# Reading a nanobody's interface with a DUF2147 domain-containing protein

The starting design is a nanobody that lays all three of its CDR loops against a DUF2147 domain-containing protein.

Starting nanobody: QVQLQESGGGLVQPGGSLRLSCAASGDISNFFDYGWYRQSPGKQRELVATIARDGDTNHVYSVKGRFTISRENAKNAWYLQMNSLKPEDTGVYYCHARIDRRGKSWGQGTQVTVSS

Target: MKYILLIALTFLFATQTRSHAKTLHTGSHVFTIQWISFNKASPGSVSIKSLGEDEYSIEGGQTDPATKEYVTIKGTFLDKGYTLKFNGRILSKINTINGGRPCERTGLSIFKATGTRKYWRLQQMLNCDGETTDYIDIFF

Predicted structure:
């Protein structure tokens, strides 16, 4: 009786640590903000490197060379499968949004993958102008 | 040029439901996004829910599980189903669309009052 209950409790905890459902590969990943992607500019990229366990570094961005519009990301994240718990800096500058001023998101952010989408999307979507939604995506 | 009009607001008891509708004056199928915002007394307007151009929905944490945004391109409309309403959901609800890089449109607002 006691050993069966201990095994069941241990097994329940073990199932919480099973493999990440999204395949996270280190190296180069496509990274975009919808404002630049809608202009058919080249997709951006980030470099993802393992820091051990479920922690990774990420750095890169997307730039439209014609308009000088951009998004950048630099920081670390914990990989929780469908969720990336990011800590760092995300900076964007889109000429028709926020008066053309940079918008900075610094600190904790969440990226989530849902449904059949092939990317994690930033959940802090509201731009610094308080009325524009930015879709910032890290592709699988 | 696209005009938006909300409907479906009103007075409801706590725990009740309302469905807000946003009717657009033209084709909505290629907007950049579709949204609902609200403004409570004495507060700034805040995002409630959005549909991205690719169809992904997002709901702020305070309404997740209770509110559902949806879209019907054929009717040039999108909706907010609001269930399990609470007094703190009281406010003016606005629909919003980002039509393209420069164009955006706001509805006039519809009052939602949750009171016993």

Residues are numbered sequentially along each chain, not by an antibody scheme. In the binder's CDR1, Phe32 rests on target Trp35 and Phe38, while Asp33 hydrogen-bonds to target Tyr135. In CDR2, Asp54 and Asp56 face target Arg117 and Arg121. From CDR3, Arg101 reaches target Glu69 and the backbone of target Trp35.

All structures and outcomes here come from computer prediction, and none has been checked by experiment. Each mutant is made from, and compared with, the best design so far, called the baseline.

## 1. N30S + N58F

Binder Asn30 has no steady contact with the target, and Asn58 lies against target Met125. What happens when they become serine and phenylalanine?

The pair is predicted to be helpful, and both replacements enter the baseline. Phe58 covers target Met125 and Leu126, while Ser30 remains unengaged. Elsewhere, binder Arg101 gains contact with target Phe38, binder Arg102 leaves target Thr96, and binder Lys104 loses its salt bridge to target Glu131. An aromatic ring on a hydrophobic patch is the likely benefit, though neither replacement is tested alone.

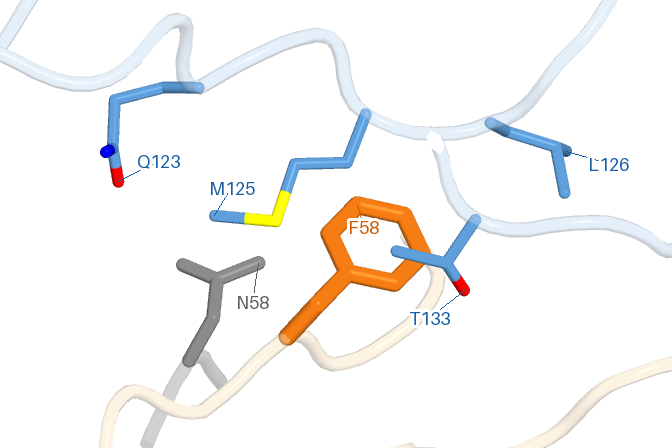
N58F beside target Gln123, Met125, Leu126 and Thr133, with the old side chain gray, the new one orange and the target's residues blue. The close-ups each come from a single predicted structure, whose polar contacts are dashed; a bond that most other predictions lack is treated as absent in the text.

## 2. D54M + R101N

Binder Asp54 forms salt bridges with target Arg117 and Arg121 and a hydrogen bond with Tyr119. Binder Arg101 pairs with target Glu69, bonds to the Trp35 backbone and touches Phe38 and Asn39. How do two neutral residues fare here?

They are expected to reduce affinity sharply. No reliable binding arrangement emerges, so new contacts cannot be read. Removing charge pairs from two loops is a plausible cause, but their shares cannot be separated.

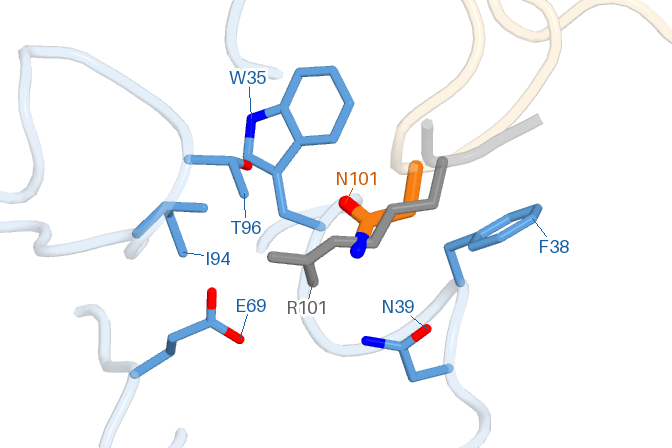
R101N with target Trp35, Phe38, Asn39, Glu69, Ile94 and Thr96.

## 3. D54T

What if the only change is threonine for binder Asp54, the partner of target Arg117, Tyr119 and Arg121?

This replacement is predicted to be harmful. Thr54 holds no steady contact. Binder Asp56 picks up a salt bridge to target Arg117 and a hydrogen bond to Tyr119, but one carboxylate apparently serves this basic patch less well than two.

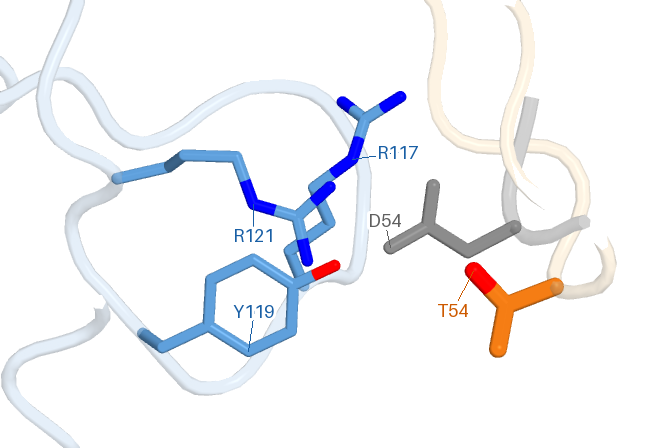
D54T with target Arg117, Tyr119 and Arg121.

## 4. D33G

Binder Asp33 lies against target Tyr135 and hydrogen-bonds to it. What follows from removing its side chain?

A large loss of affinity is expected. Gly33 has no lasting contact with the target. The missing bond to the tyrosine probably matters, and glycine may also loosen the loop.

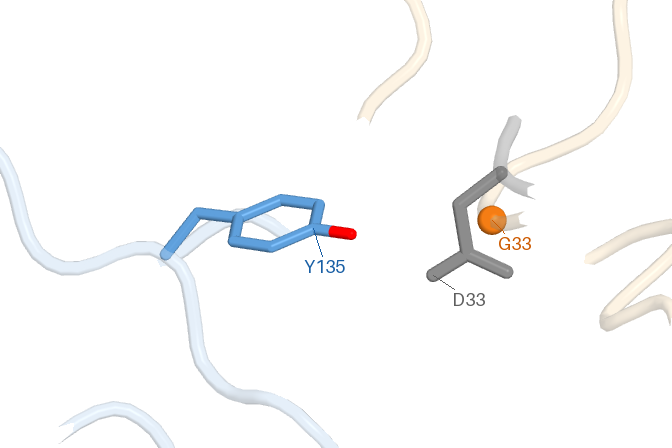
D33G with target Tyr135.

## 5. F32I + R98Y

In the baseline, binder Phe32 touches target Phe38, and binder Arg98 touches target Trp35. What do isoleucine and tyrosine do in their places?

Together they are predicted to be harmful. Ile32 meets both target rings, and Tyr98 touches target Trp35 while hydrogen-bonding to Thr96. However, binder Arg101 loses its hold on target Trp35, Phe38 and Asn39. That disturbance may outweigh the new contacts, and either replacement could cause it.

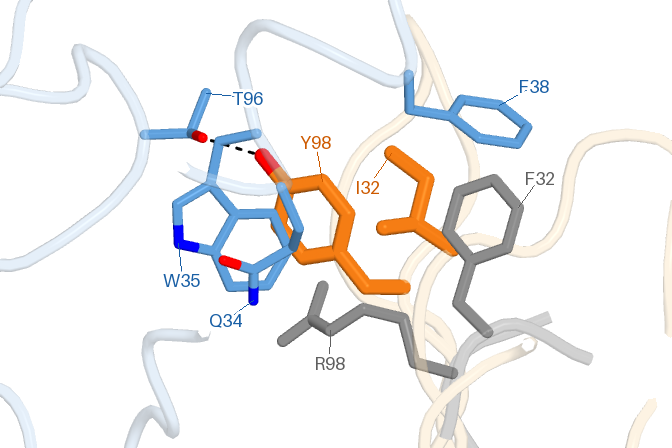
F32I + R98Y with target Gln34, Trp35, Phe38 and Thr96.

## 6. D33L + D54W

Binder Asp33 bonds to target Tyr135, and binder Asp54 to target Arg117, Tyr119 and Arg121. What is the effect of making both hydrophobic?

Predicted affinity falls steeply, and the nanobody cannot be placed with confidence. Neither leucine nor tryptophan can reproduce a carboxylate's bonds, a likely explanation that agrees with the earlier single replacements at both positions.

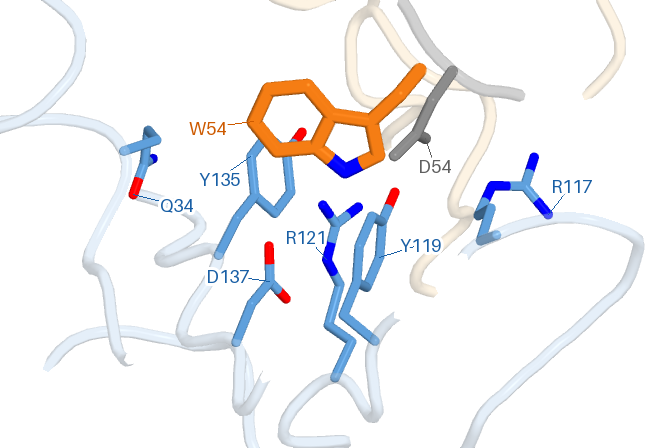
D54W, overlaid on the baseline's pose, with target Gln34, Arg117, Tyr119, Arg121, Tyr135 and Asp137.

## 7. D54T + F58Y

Binder Phe58 covers target Met125 and Leu126, while binder Asp54 pairs with target Arg117 and Arg121. How does tyrosine at 58 combine with threonine at 54?

The combination is expected to reduce affinity. Tyr58 keeps the same hydrophobic partners, but Thr54 retains only a hydrogen bond from its backbone to target Arg117. Since D54T alone gives a similar result, the lost carboxylate is the likelier cause.

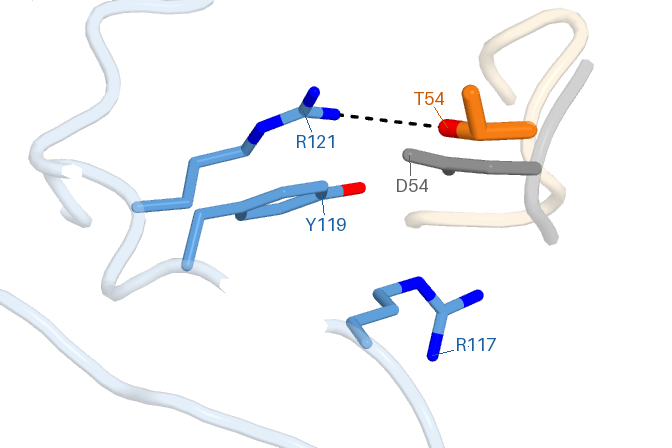
D54T with target Arg117, Tyr119 and Arg121.

## 8. R101S

Binder Arg101 spans target Trp35, Phe38, Asn39 and Glu69. What does a small polar residue do here?

Serine is predicted to be harmful. It only grazes target Phe38 and Asn39, and both the salt bridge and the bond to the target's backbone disappear. The site seems to call for arginine's reach and positive charge.

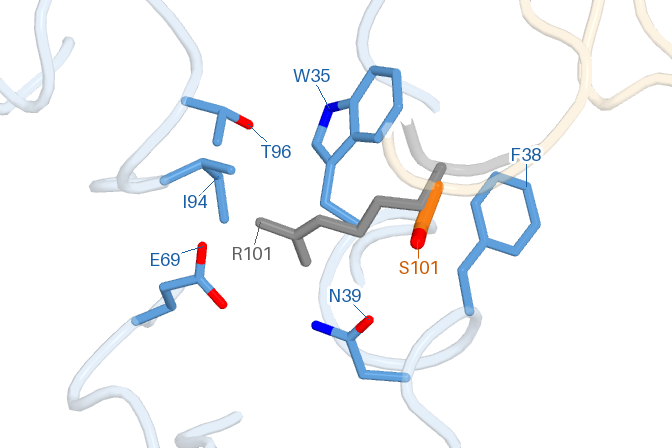
R101S with target Trp35, Phe38, Asn39, Glu69, Ile94 and Thr96.

## 9. D56N

Binder Asp56 forms a salt bridge with target Arg121. What happens if it keeps its shape but loses its charge?

The change is predicted to be harmless, though with no gain it is not carried forward. Asn56 lies against target Arg117 and Arg121 and hydrogen-bonds to Tyr119, and the backbone of binder Gly55 bonds to target Arg117. These contacts may compensate while binder Asp54 still supplies a negative charge.

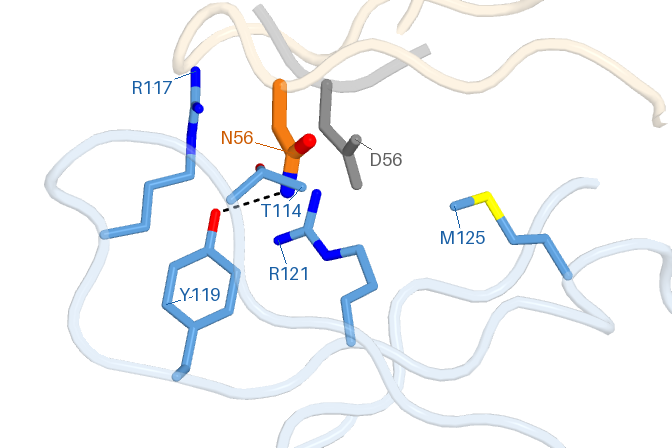
D56N with target Thr114, Arg117, Tyr119, Arg121 and Met125.

## 10. R102Y

Binder Arg102 has no steady partner in the baseline. How does tyrosine compare?

It is expected to enhance affinity, and R102Y joins the baseline. Tyr102 rests on target Thr96, and neighbouring binder Arg101 now also packs against target Trp35. The ring probably offers a firmer packing surface than a flexible arginine and may help seat the loop.

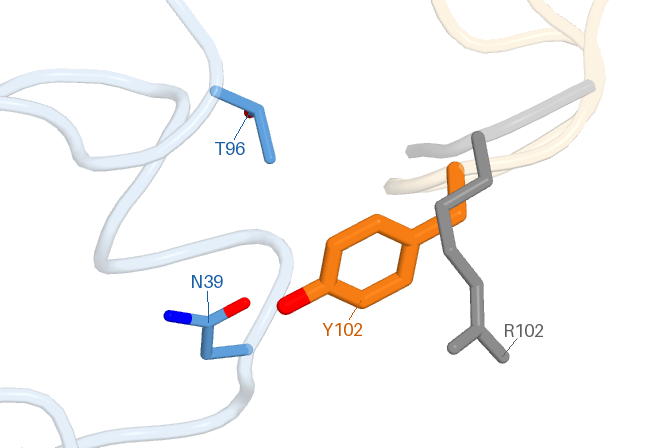
R102Y with target Asn39 and Thr96.

## 11. A52F

Binder Ala52 sits against target Tyr135. What comes of adding a phenyl ring to it?

The mutant is predicted to be very harmful, with no dependable placement on the target. Alanine probably fills the available space already, so a ring would push the surfaces apart.

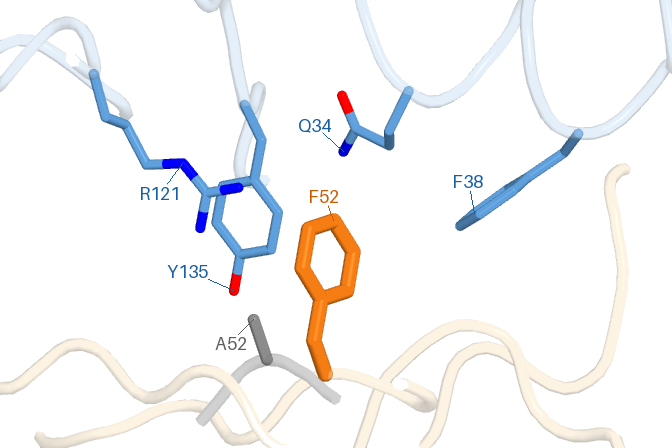
A52F with target Gln34, Phe38, Arg121 and Tyr135.

## 12. F32L + T50G

Binder Phe32 contacts target Phe38, and binder Thr50 hydrogen-bonds to target Thr133. What happens when both shrink?

Affinity is expected to drop greatly, and the modelled complex is too uncertain to show contacts. Leucine gives up aromatic packing and glycine gives up a hydroxyl, so either loss, or both, could be responsible.

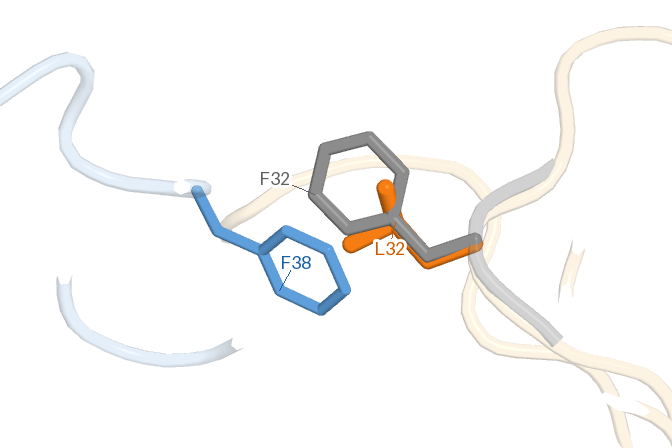
F32L, overlaid on the baseline's pose, with target Phe38.

## 13. D33N + G55A

Binder Asp33 bonds to target Tyr135, while binder Gly55 just brushes target Arg117. What do an amide and an added methyl group change?

This pair is predicted to be strongly harmful. Asn33 still touches target Tyr135 but without the hydrogen bond, and Ala55 remains a marginal contact. Binder Arg101 also loses its packing on target Trp35 and a bond to Thr96. A need for the carboxylate at 33 would fit D33G too, although alanine might strain the CDR2 turn.

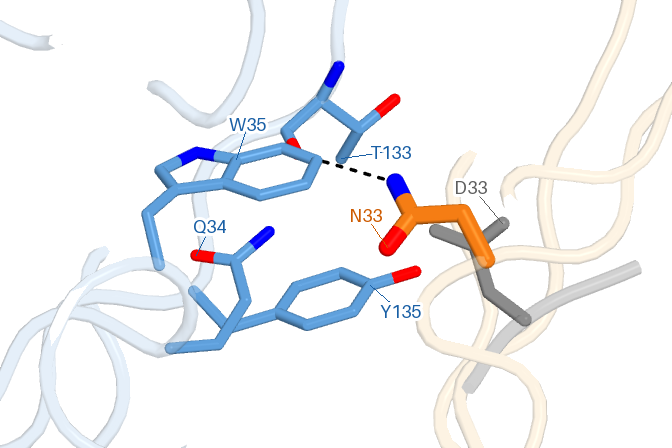
D33N with target Gln34, Trp35, Thr133 and Tyr135.

## 14. A52W

How does tryptophan fare in place of binder Ala52, against target Tyr135?

It is expected to reduce affinity severely, and no trustworthy pose is found. Two aromatic replacements now give the same result, supporting the inference that there is little room here.

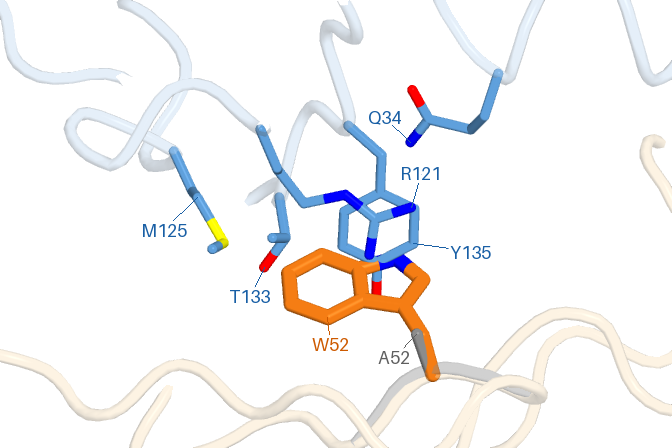
A52W, overlaid on the baseline's pose, with target Gln34, Arg121, Met125, Thr133 and Tyr135.

## 15. F32I + R101N

Binder Phe32 and Arg101 both touch target Phe38, and the arginine also engages target Trp35, Asn39, Glu69 and Thr96. What results from replacing them together?

The predicted harm is large, and the nanobody's position becomes uncertain. Both replacements plausibly weaken the grip on the same target helix, but this mutant cannot apportion the effect.

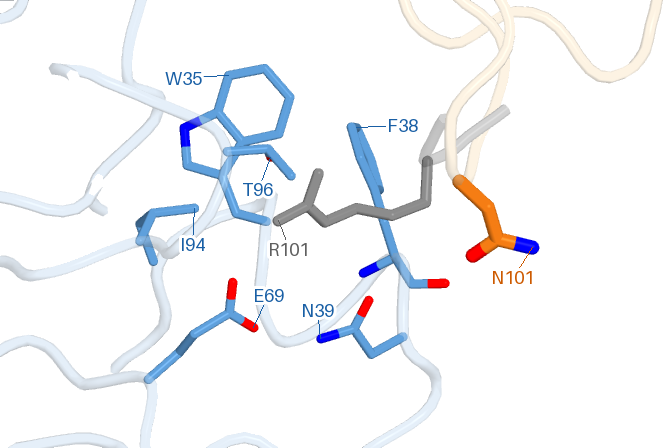
R101N, overlaid on the baseline's pose, with target Trp35, Phe38, Asn39, Glu69, Ile94 and Thr96.

## 16. R101N

Binder Arg101 links target Trp35, Phe38, Asn39, Glu69 and Thr96. What does asparagine do there on its own?

It is expected to reduce affinity greatly. Asn101 keeps only a hydrogen bond to target Asn39. As with serine, a short neutral side chain seems unable to span the site, and this replacement alone could account for the previous mutant's result.

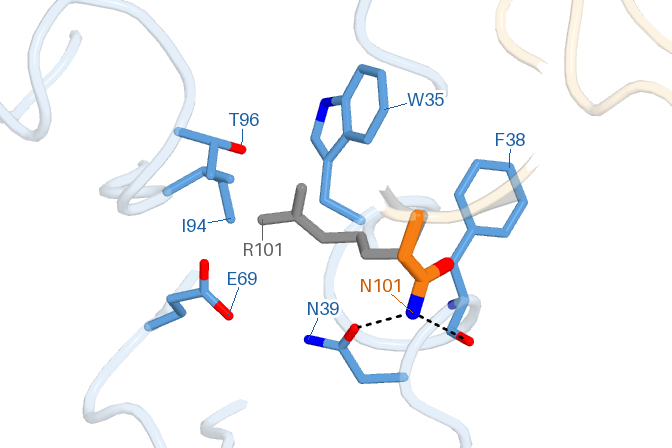
R101N with target Trp35, Phe38, Asn39, Glu69, Ile94 and Thr96.

## What this target wants from a binder

The best design carries N30S + N58F + R102Y. It is predicted to bind far better than the starting nanobody, and its interface is modelled with confidence.

Final nanobody: QVQLQESGGGLVQPGGSLRLSCAASGDISSFFDYGWYRQSPGKQRELVATIARDGDTFHVYSVKGRFTISRENAKNAWYLQMNSLKPEDTGVYYCHARIDRYGKSWGQGTQVTVSS

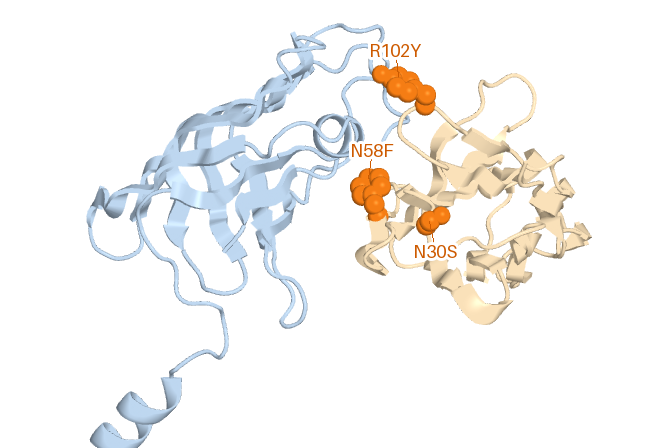
The whole final complex, with the target pale blue, the binder pale orange and the side chains that differ from the start as orange spheres.

The predictions favor three charged anchors on the binder. Asp33 hydrogen-bonds to target Tyr135, Asp54 meets target Arg117, Tyr119 and Arg121, and Arg101 stretches from the target's Trp35, Phe38 and Asn39 to its Glu69 and Thr96. Each has a single replacement that lowers predicted affinity. The charge on binder Asp56, by contrast, appears dispensable when asparagine takes its place.

Around those anchors, the predictions favor aromatic rings: binder Phe58 over target Met125, Leu126 and Thr133, and binder Tyr102 on target Thr96. The case for Tyr102 is cleaner, because Phe58 arrives together with Ser30. Keeping binder Phe32, Thr50, Gly55 and Arg98 is prudent, although they are changed only in pairs.

The predictions argue against bulky rings at binder position 52, where alanine fits against target Tyr135, against neutral replacements at 33 or 54, and against short neutral side chains at 101.